Biochemist: The target is an FAD-dependent oxidoreductase from Actinomadura sp. CNU-125, possibly just one domain of it: MSTDTGPQDAATGPNGCCGVSACCTDAEQPLESGVTAHQAKTDAGCGCVTGKDDGQGLPVVVIGAGPVGLATAAHLAERGLDFLVLEAGDQVGAAVRQWGHVRLFSPWRYDTDAAARRLLQATGWVLPDPDHLPTGAELVDGYLVPLSRVSALDGRVRTRTRVLAVTRRGVDATRTIGRDERPLLVRVREADGTVRDIDARAVIDASGTWGNANP

The starting design is a 65-residue minibinder: SGVEIIDVAVREKNPAGEMVTYRARITVNKARKMIRLEIITPEYTTSLLKAKMDKAMEALEEIQQ

The two are predicted to dock like this:
Amino acid sequence: MSTDTGPQDAATGPNGCCGVSACCTDAEQPLESGVTAHQAKTDAGCGCVTGKDDGQGLPVVVIGAGPVGLATAAHLAERGLDFLVLEAGDQVGAAVRQWGHVRLFSPWRYDTDAAARRLLQATGWVLPDPDHLPTGAELVDGYLVPLSRVSALDGRVRTRTRVLAVTRRGVDATRTIGRDERPLLVRVREADGTVRDIDARAVIDASGTWGNANP
Amino acid sequence: SGVEIIDVAVREKNPAGEMVTYRARITVNKARKMIRLEIITPEYTTSLLKAKMDKAMEALEEIQQ
């Protein structure tokens, strides 16, 4: 448990965990005294957590970076759990922004998550007028975007990343008895059209109804 | 392989002073290590979000055992 405060690790930490070239680039940390020896019993070469078949060291993947998804990330962050939020749209709150002109029926004090507020307030963010009813655009710009940038979440929210499927890691099921302990594979399409898989220990699908401003 | 559905409801006044029941659902598939979070009512409240998140985190802990 390096630091539970997260400001150093979240700000520069396992951004885009595996598959990010920055991970490999940052492996130059041999300049740090002694710490680099620890990277490696794994020989991964980039400092990412090694992918074990049982899901140890893998993130919880959260699908959707709307209010529910980012609240989930805040709760995971406060528990010291590793996570990655995947958002299909160009920015956090993309679904909410589709109805950005619509005023919510609930004021700011109802619309913001308690864990999210704790993380935000540590940055000097101020809760908007608690009794004001925000529009969708106000909720995104005044809350969701700042939340996505707190050190505990920064670099752990990937936009333009569409989840295509969630499966188990390829399995010959010949001898597996009992609960299946293998990690999940979250198949995504990235902004450049690349399809790849992300290993996850669990998936929380938070891509629900926030995409529609229904009556 | 059980799929568990957890319904969460809170009843509180909306800004107009009316008592409203706010509802959410957590669907847990332990075998697949998946949790789905849904808000059923169109309105959003801190109390509903808290209750949903508390249940979601409990479910996540059970999946990881």

Where do they meet?

Structural biologist: The binder's third strand pairs with the target's backbone at Val203 and Asp205. Its helix lies against the target helix bearing Ala71, Thr72, His75, Leu76 and Arg79, and the loop between strand and helix reaches the target's Phe105, Tyr110 and Trp210. All structures here are computed models, and every binding outcome is a prediction drawn from them.

Biochemist: Call the best design so far the template. The first step is M57S, where the binder's helix touches the target's His75, Leu76 and Arg79. What happens?

Structural biologist: Computed binding goes down sharply, and the binder has no reliable placement. Serine is probably too short to cover the patch that methionine reaches. Met57 stays.

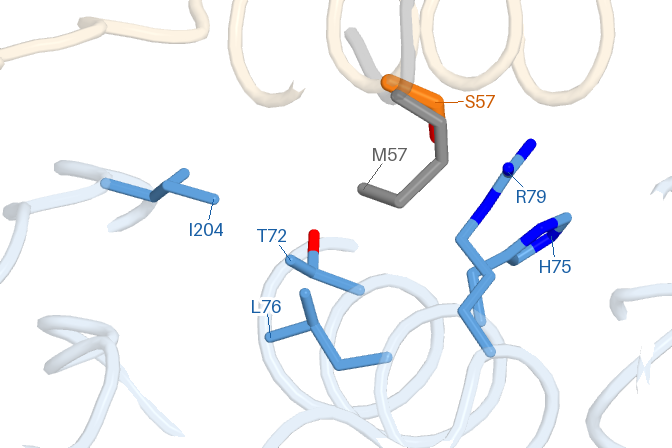
Binder substitution M57S near the target's His75, Leu76 and Arg79, with the old side chain gray, the new one orange and target residues blue. In every panel, a dashed line is a polar contact in that particular model; the text goes by what most predictions agree on, which may be fewer bonds.

Biochemist: And L37S? The binder's Leu37, in the pairing strand, rests on the target's Val68 and Ile204 and makes a backbone hydrogen bond with Asp205.

Structural biologist: Computed binding holds about level, so the template keeps leucine. Serine loses the packing but retains the backbone bond, while the binder's Tyr44 gains packing and a hydrogen bond at the target's Asp111. Those gains may offset the loss.

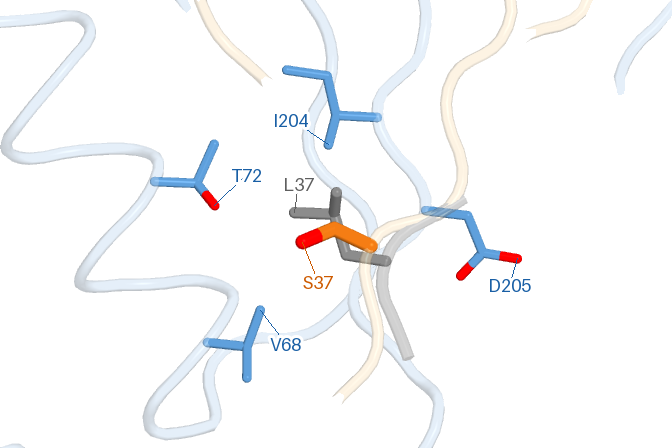
L37S beside the target's Val68, Ile204 and Asp205.

Biochemist: The binder's Leu60, late in the helix, sits against the target's Val60. What does L60R do?

Structural biologist: It sends computed binding far down, with no dependable pose, and is dropped. A long, charged side chain likely fits poorly against a nonpolar valine.

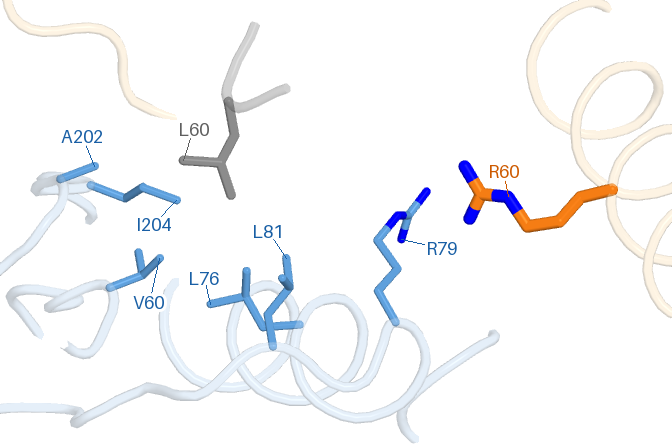
L60R overlaid on the template's pose, near the target's Val60, Leu76 and Leu81.

Biochemist: What about L60Q, at that same contact with the target's Val60?

Structural biologist: Computed binding goes down steeply here too, and the position of the binder is uncertain. Glutamine is neutral and nearer leucine's size, so the shared problem seems to be polarity: burying either side chain would cost hydrogen bonds to water. Leu60 remains.

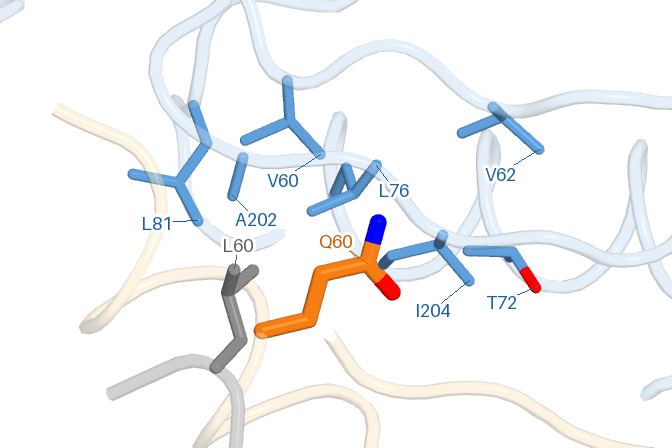
L60Q overlaid on the template's pose, near the target's Val60, Leu76 and Ile204.

Biochemist: Next is I35P. The binder's Ile35 forms backbone hydrogen bonds with the target's Val203 and Asp205 and leans on Ile204.

Structural biologist: Computed binding goes a long way down, and no convincing complex emerges. Proline lacks a backbone NH and bends strands, so it probably disrupts the pairing. We keep isoleucine.

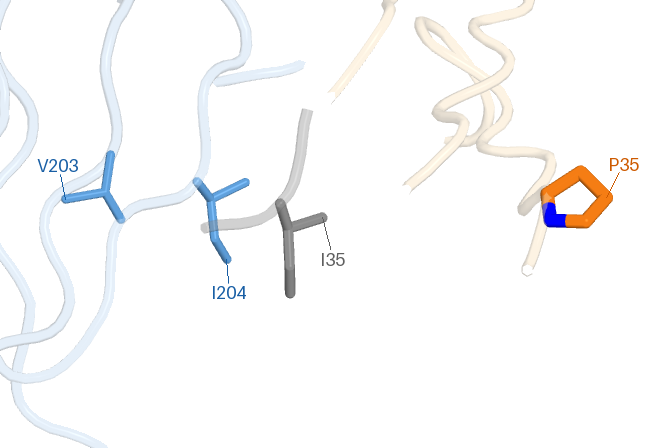
P35 from substitution I35P, overlaid on the template's pose beside the target's Val203 and Ile204.

Biochemist: How about K50S? The binder's Lys50 is in the helix and has no lasting contact with the target.

Structural biologist: Computed binding goes up, and K50S joins the template. Serine makes no steady contact either, although the binder's Tyr44 now rests against the target's Asp111. The effect is presumably indirect, and the contacts don't reveal its cause.

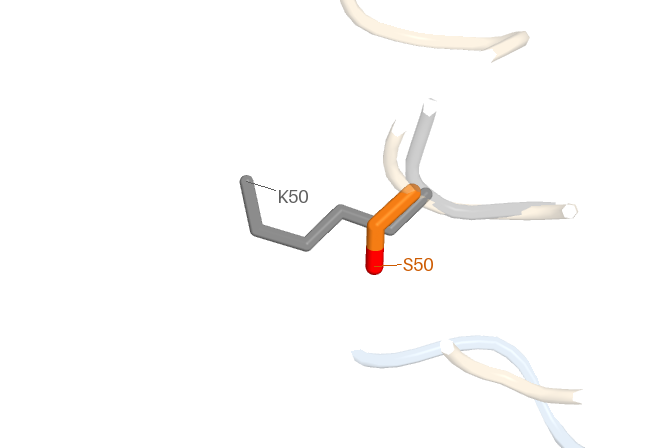
K50S on the binder, with no target residue near enough to draw.

Biochemist: Then M57F, replacing the methionine that lies on the target's His75, Leu76 and Arg79?

Structural biologist: Computed binding goes down heavily, so methionine stays. Phenylalanine touches all three plus Ile204, but the binder shifts. Its Ser47 gains the target's Tyr110 and its Glu62 gains Arg201, while its Arg32, Tyr44 and Met53 lose contacts with Val166, Asp111 and Ala71, respectively. The ring may be too bulky to fit without disturbing the rest.

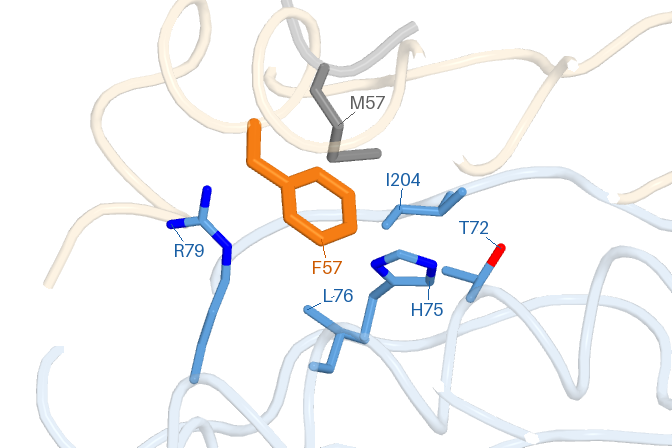
M57F among the target's His75, Leu76, Arg79 and Ile204.

Biochemist: What does I35R do, at the strand residue that pairs with the target's backbone and covers Ile204?

Structural biologist: It takes computed binding far down, leaving no trustworthy pose, and is discarded. Arginine has the NH that proline lacks, so an available backbone donor is apparently not enough. Isoleucine's nonpolar, branched side chain probably both favors the strand and suits the target's Ile204.

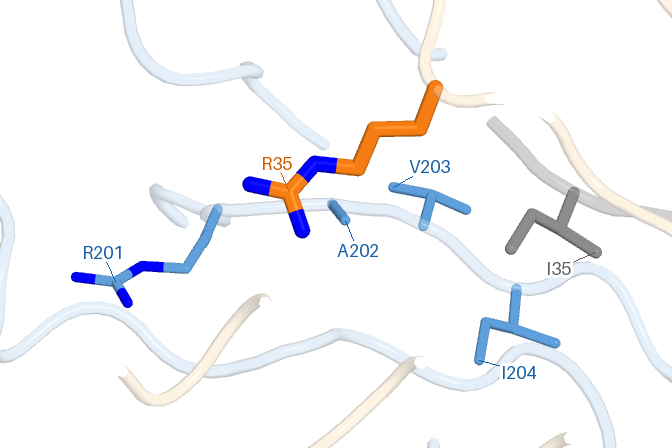
I35R overlaid on the template's pose, alongside the target's Arg201 to Ile204.

Biochemist: Now K52M. The binder's Lys52, in the helix, only grazes the target's Val68.

Structural biologist: Computed binding goes up by a large margin, and the template now carries K50S and K52M. Methionine settles onto Val68, likely because it offers similar reach without a charged tip. Other contacts appear too: the binder's Pro15 with the target's Leu133, Glu43 with Ser106, and Thr46 with Ala114.

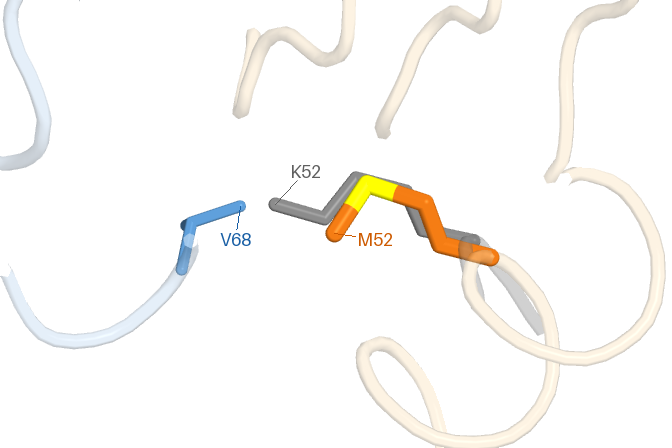
K52M next to the target's Val68.

Biochemist: The binder's Ala31, in a loop, hydrogen-bonds through its backbone to the target's Arg168. What comes of A31G?

Structural biologist: Computed binding is essentially unchanged, and alanine is retained. Glycine makes the same bond, so the methyl group appears to add little.

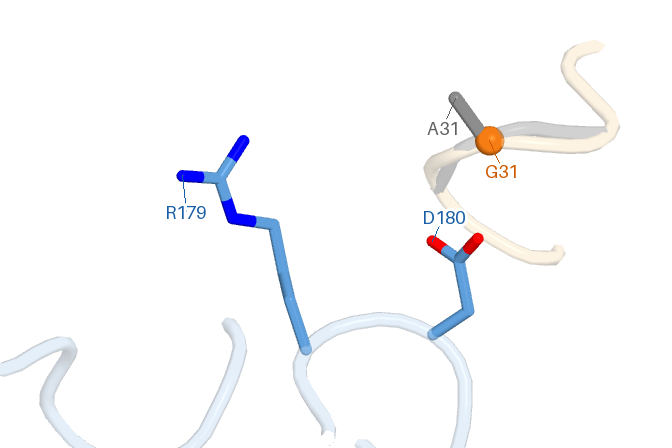
A31G near the target's Arg179 and Asp180.

Biochemist: And M57H, again where methionine covers the target's His75, Leu76 and Arg79?

Structural biologist: Computed binding stays about where it is, so the template stands. Histidine keeps only the Arg79 packing, and the binder's Pro15 leaves the target's Leu133. However, the binder's Asp54 forms a salt bridge with Arg79, and its Thr46 meets Asp113, which may compensate. Histidine, larger than serine and smaller than phenylalanine, could be an acceptable size, though this template also differs from the ones those substitutions were made in.

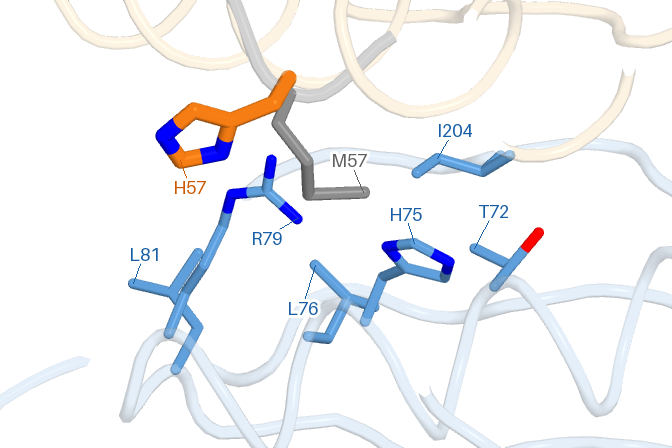
M57H near the target's His75, Leu76 and Arg79.

Biochemist: What about P15V? The binder's Pro15 sits in a loop against the target's Pro107 and Leu133.

Structural biologist: There is no real movement in computed binding, and proline stays. Valine holds on to Pro107 but not Leu133, suggesting that the latter contact is dispensable.

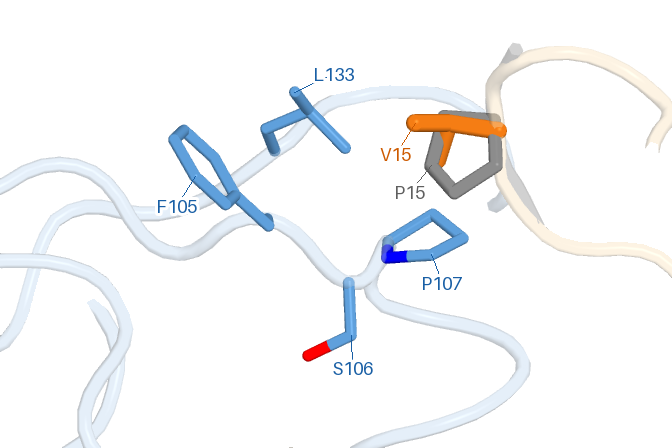
P15V beside the target's Pro107 and Leu133.

Biochemist: In the helix, the binder's Met53 spans the target's Val68, Ala71, Thr72 and His75. How does M53F fare?

Structural biologist: Computed binding comes out about even, and it isn't adopted. The ring keeps Ala71, Thr72 and His75 but loses Val68. The binder's Met52 also leaves Val68, and its Ile35 leaves Ile204. Perhaps the broader ring makes up for that, but the contacts don't explain why those losses cost so little.

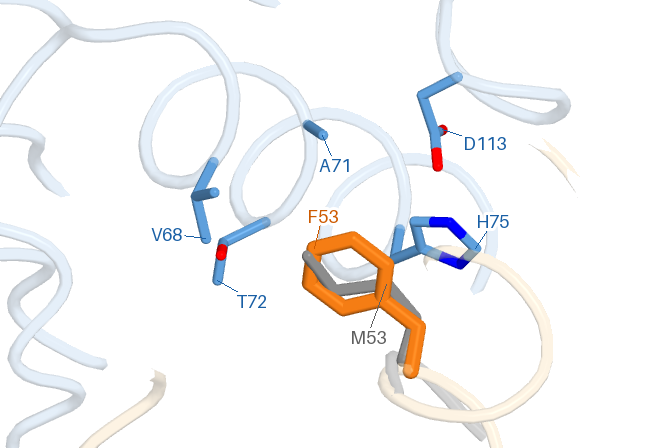
M53F against the target's Val68, Ala71, Thr72 and His75.

Biochemist: Then M52E, where the binder's methionine rests on the target's Val68?

Structural biologist: Computed binding goes down sharply, so Met52 remains. Glutamate finds no stable contact. The binder's Ile39, Glu43 and Tyr44 lose interactions with the target's Trp210, Ser106 and Asp111, while its Glu12 gains Tyr110 and its Thr46 gains Pro67. Both lysine and glutamate trail methionine, so either charge seems unwelcome here. Since M53F loses the Met52 contact with Val68 at little cost, avoiding charge may matter more than that contact itself.

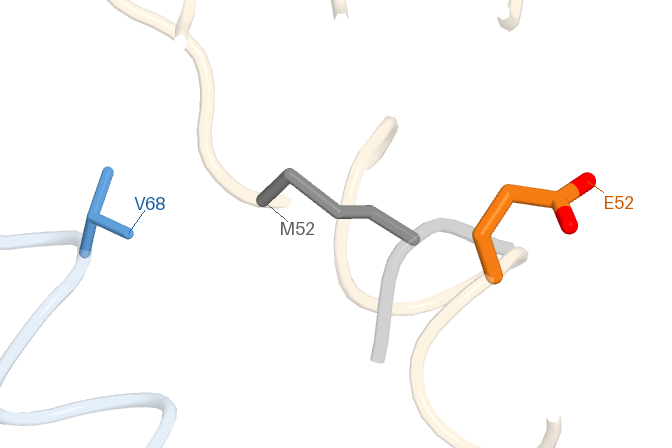
M52E next to the target's Val68.

Biochemist: The binder's Arg32, just before the pairing strand, hydrogen-bonds to the backbone of the target's Val166. What does R32E do?

Structural biologist: It leaves computed binding much the same, and we keep arginine. Glutamate gives up that bond and merely brushes the target's Arg168 and Leu184. This loop is probably exposed enough to accept either charge.

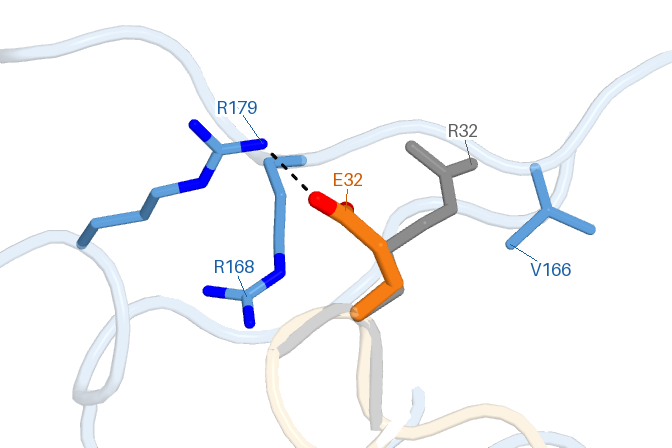
R32E near the target's Val166, Arg168 and Arg179.

Biochemist: And A31P, at the binder's backbone bond to the target's Arg168?

Structural biologist: Computed binding neither rises nor falls appreciably, so alanine stays. The bond survives, and the binder's Tyr44 picks up the target's Pro67. Alanine, glycine and proline all supply a backbone carbonyl, which is likely all that Arg168 needs.

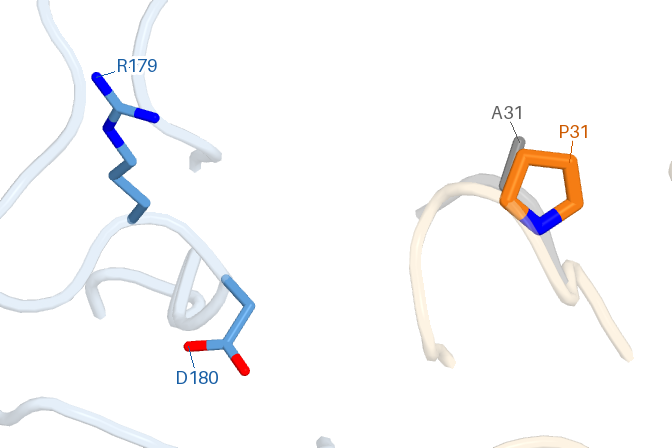
A31P near the target's Arg179 and Asp180.

Biochemist: Which design is best overall?

Structural biologist: The one carrying K50S and K52M. Its computed binding is far above that of the start, and its interface is modeled with confidence: SGVEIIDVAVREKNPAGEMVTYRARITVNKARKMIRLEIITPEYTTSLLSAMMDKAMEALEEIQQ

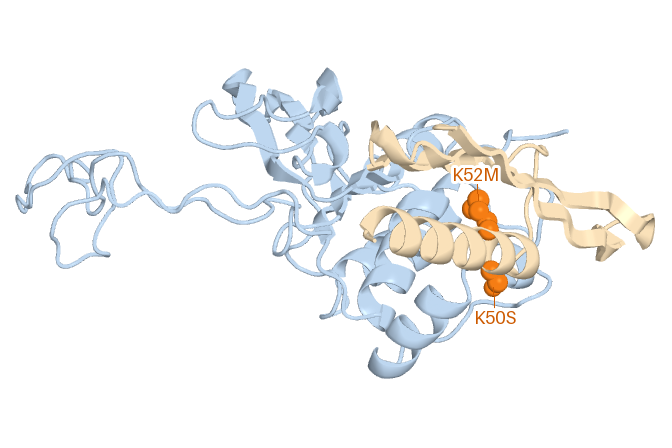
The final complex, with the target pale blue, the binder pale orange and the side chains that differ from the start as orange spheres.

Biochemist: So what does this target want from a binder?

Structural biologist: The predictions favor a strand paired with the target's Val203 and Asp205, with isoleucine at binder position 35 over Ile204. Along the binder's helix, they favor methionine at 52 facing the target's Val68, a large nonpolar residue at 53 over Ala71, Thr72 and His75, methionine or histidine at 57 by Arg79, and leucine at 60 against Val60. They also prefer serine to lysine at 50, for unclear reasons.

Binder positions 15, 31, 32 and 37 tolerate the substitutions tried. The binder's Arg36 salt bridge to Asp205, and its loop and helix contacts around Tyr110, are part of the modeled interface but untested by substitution. The predictions argue against proline or arginine at 35, charge at 52, serine or phenylalanine at 57, and polar side chains at 60.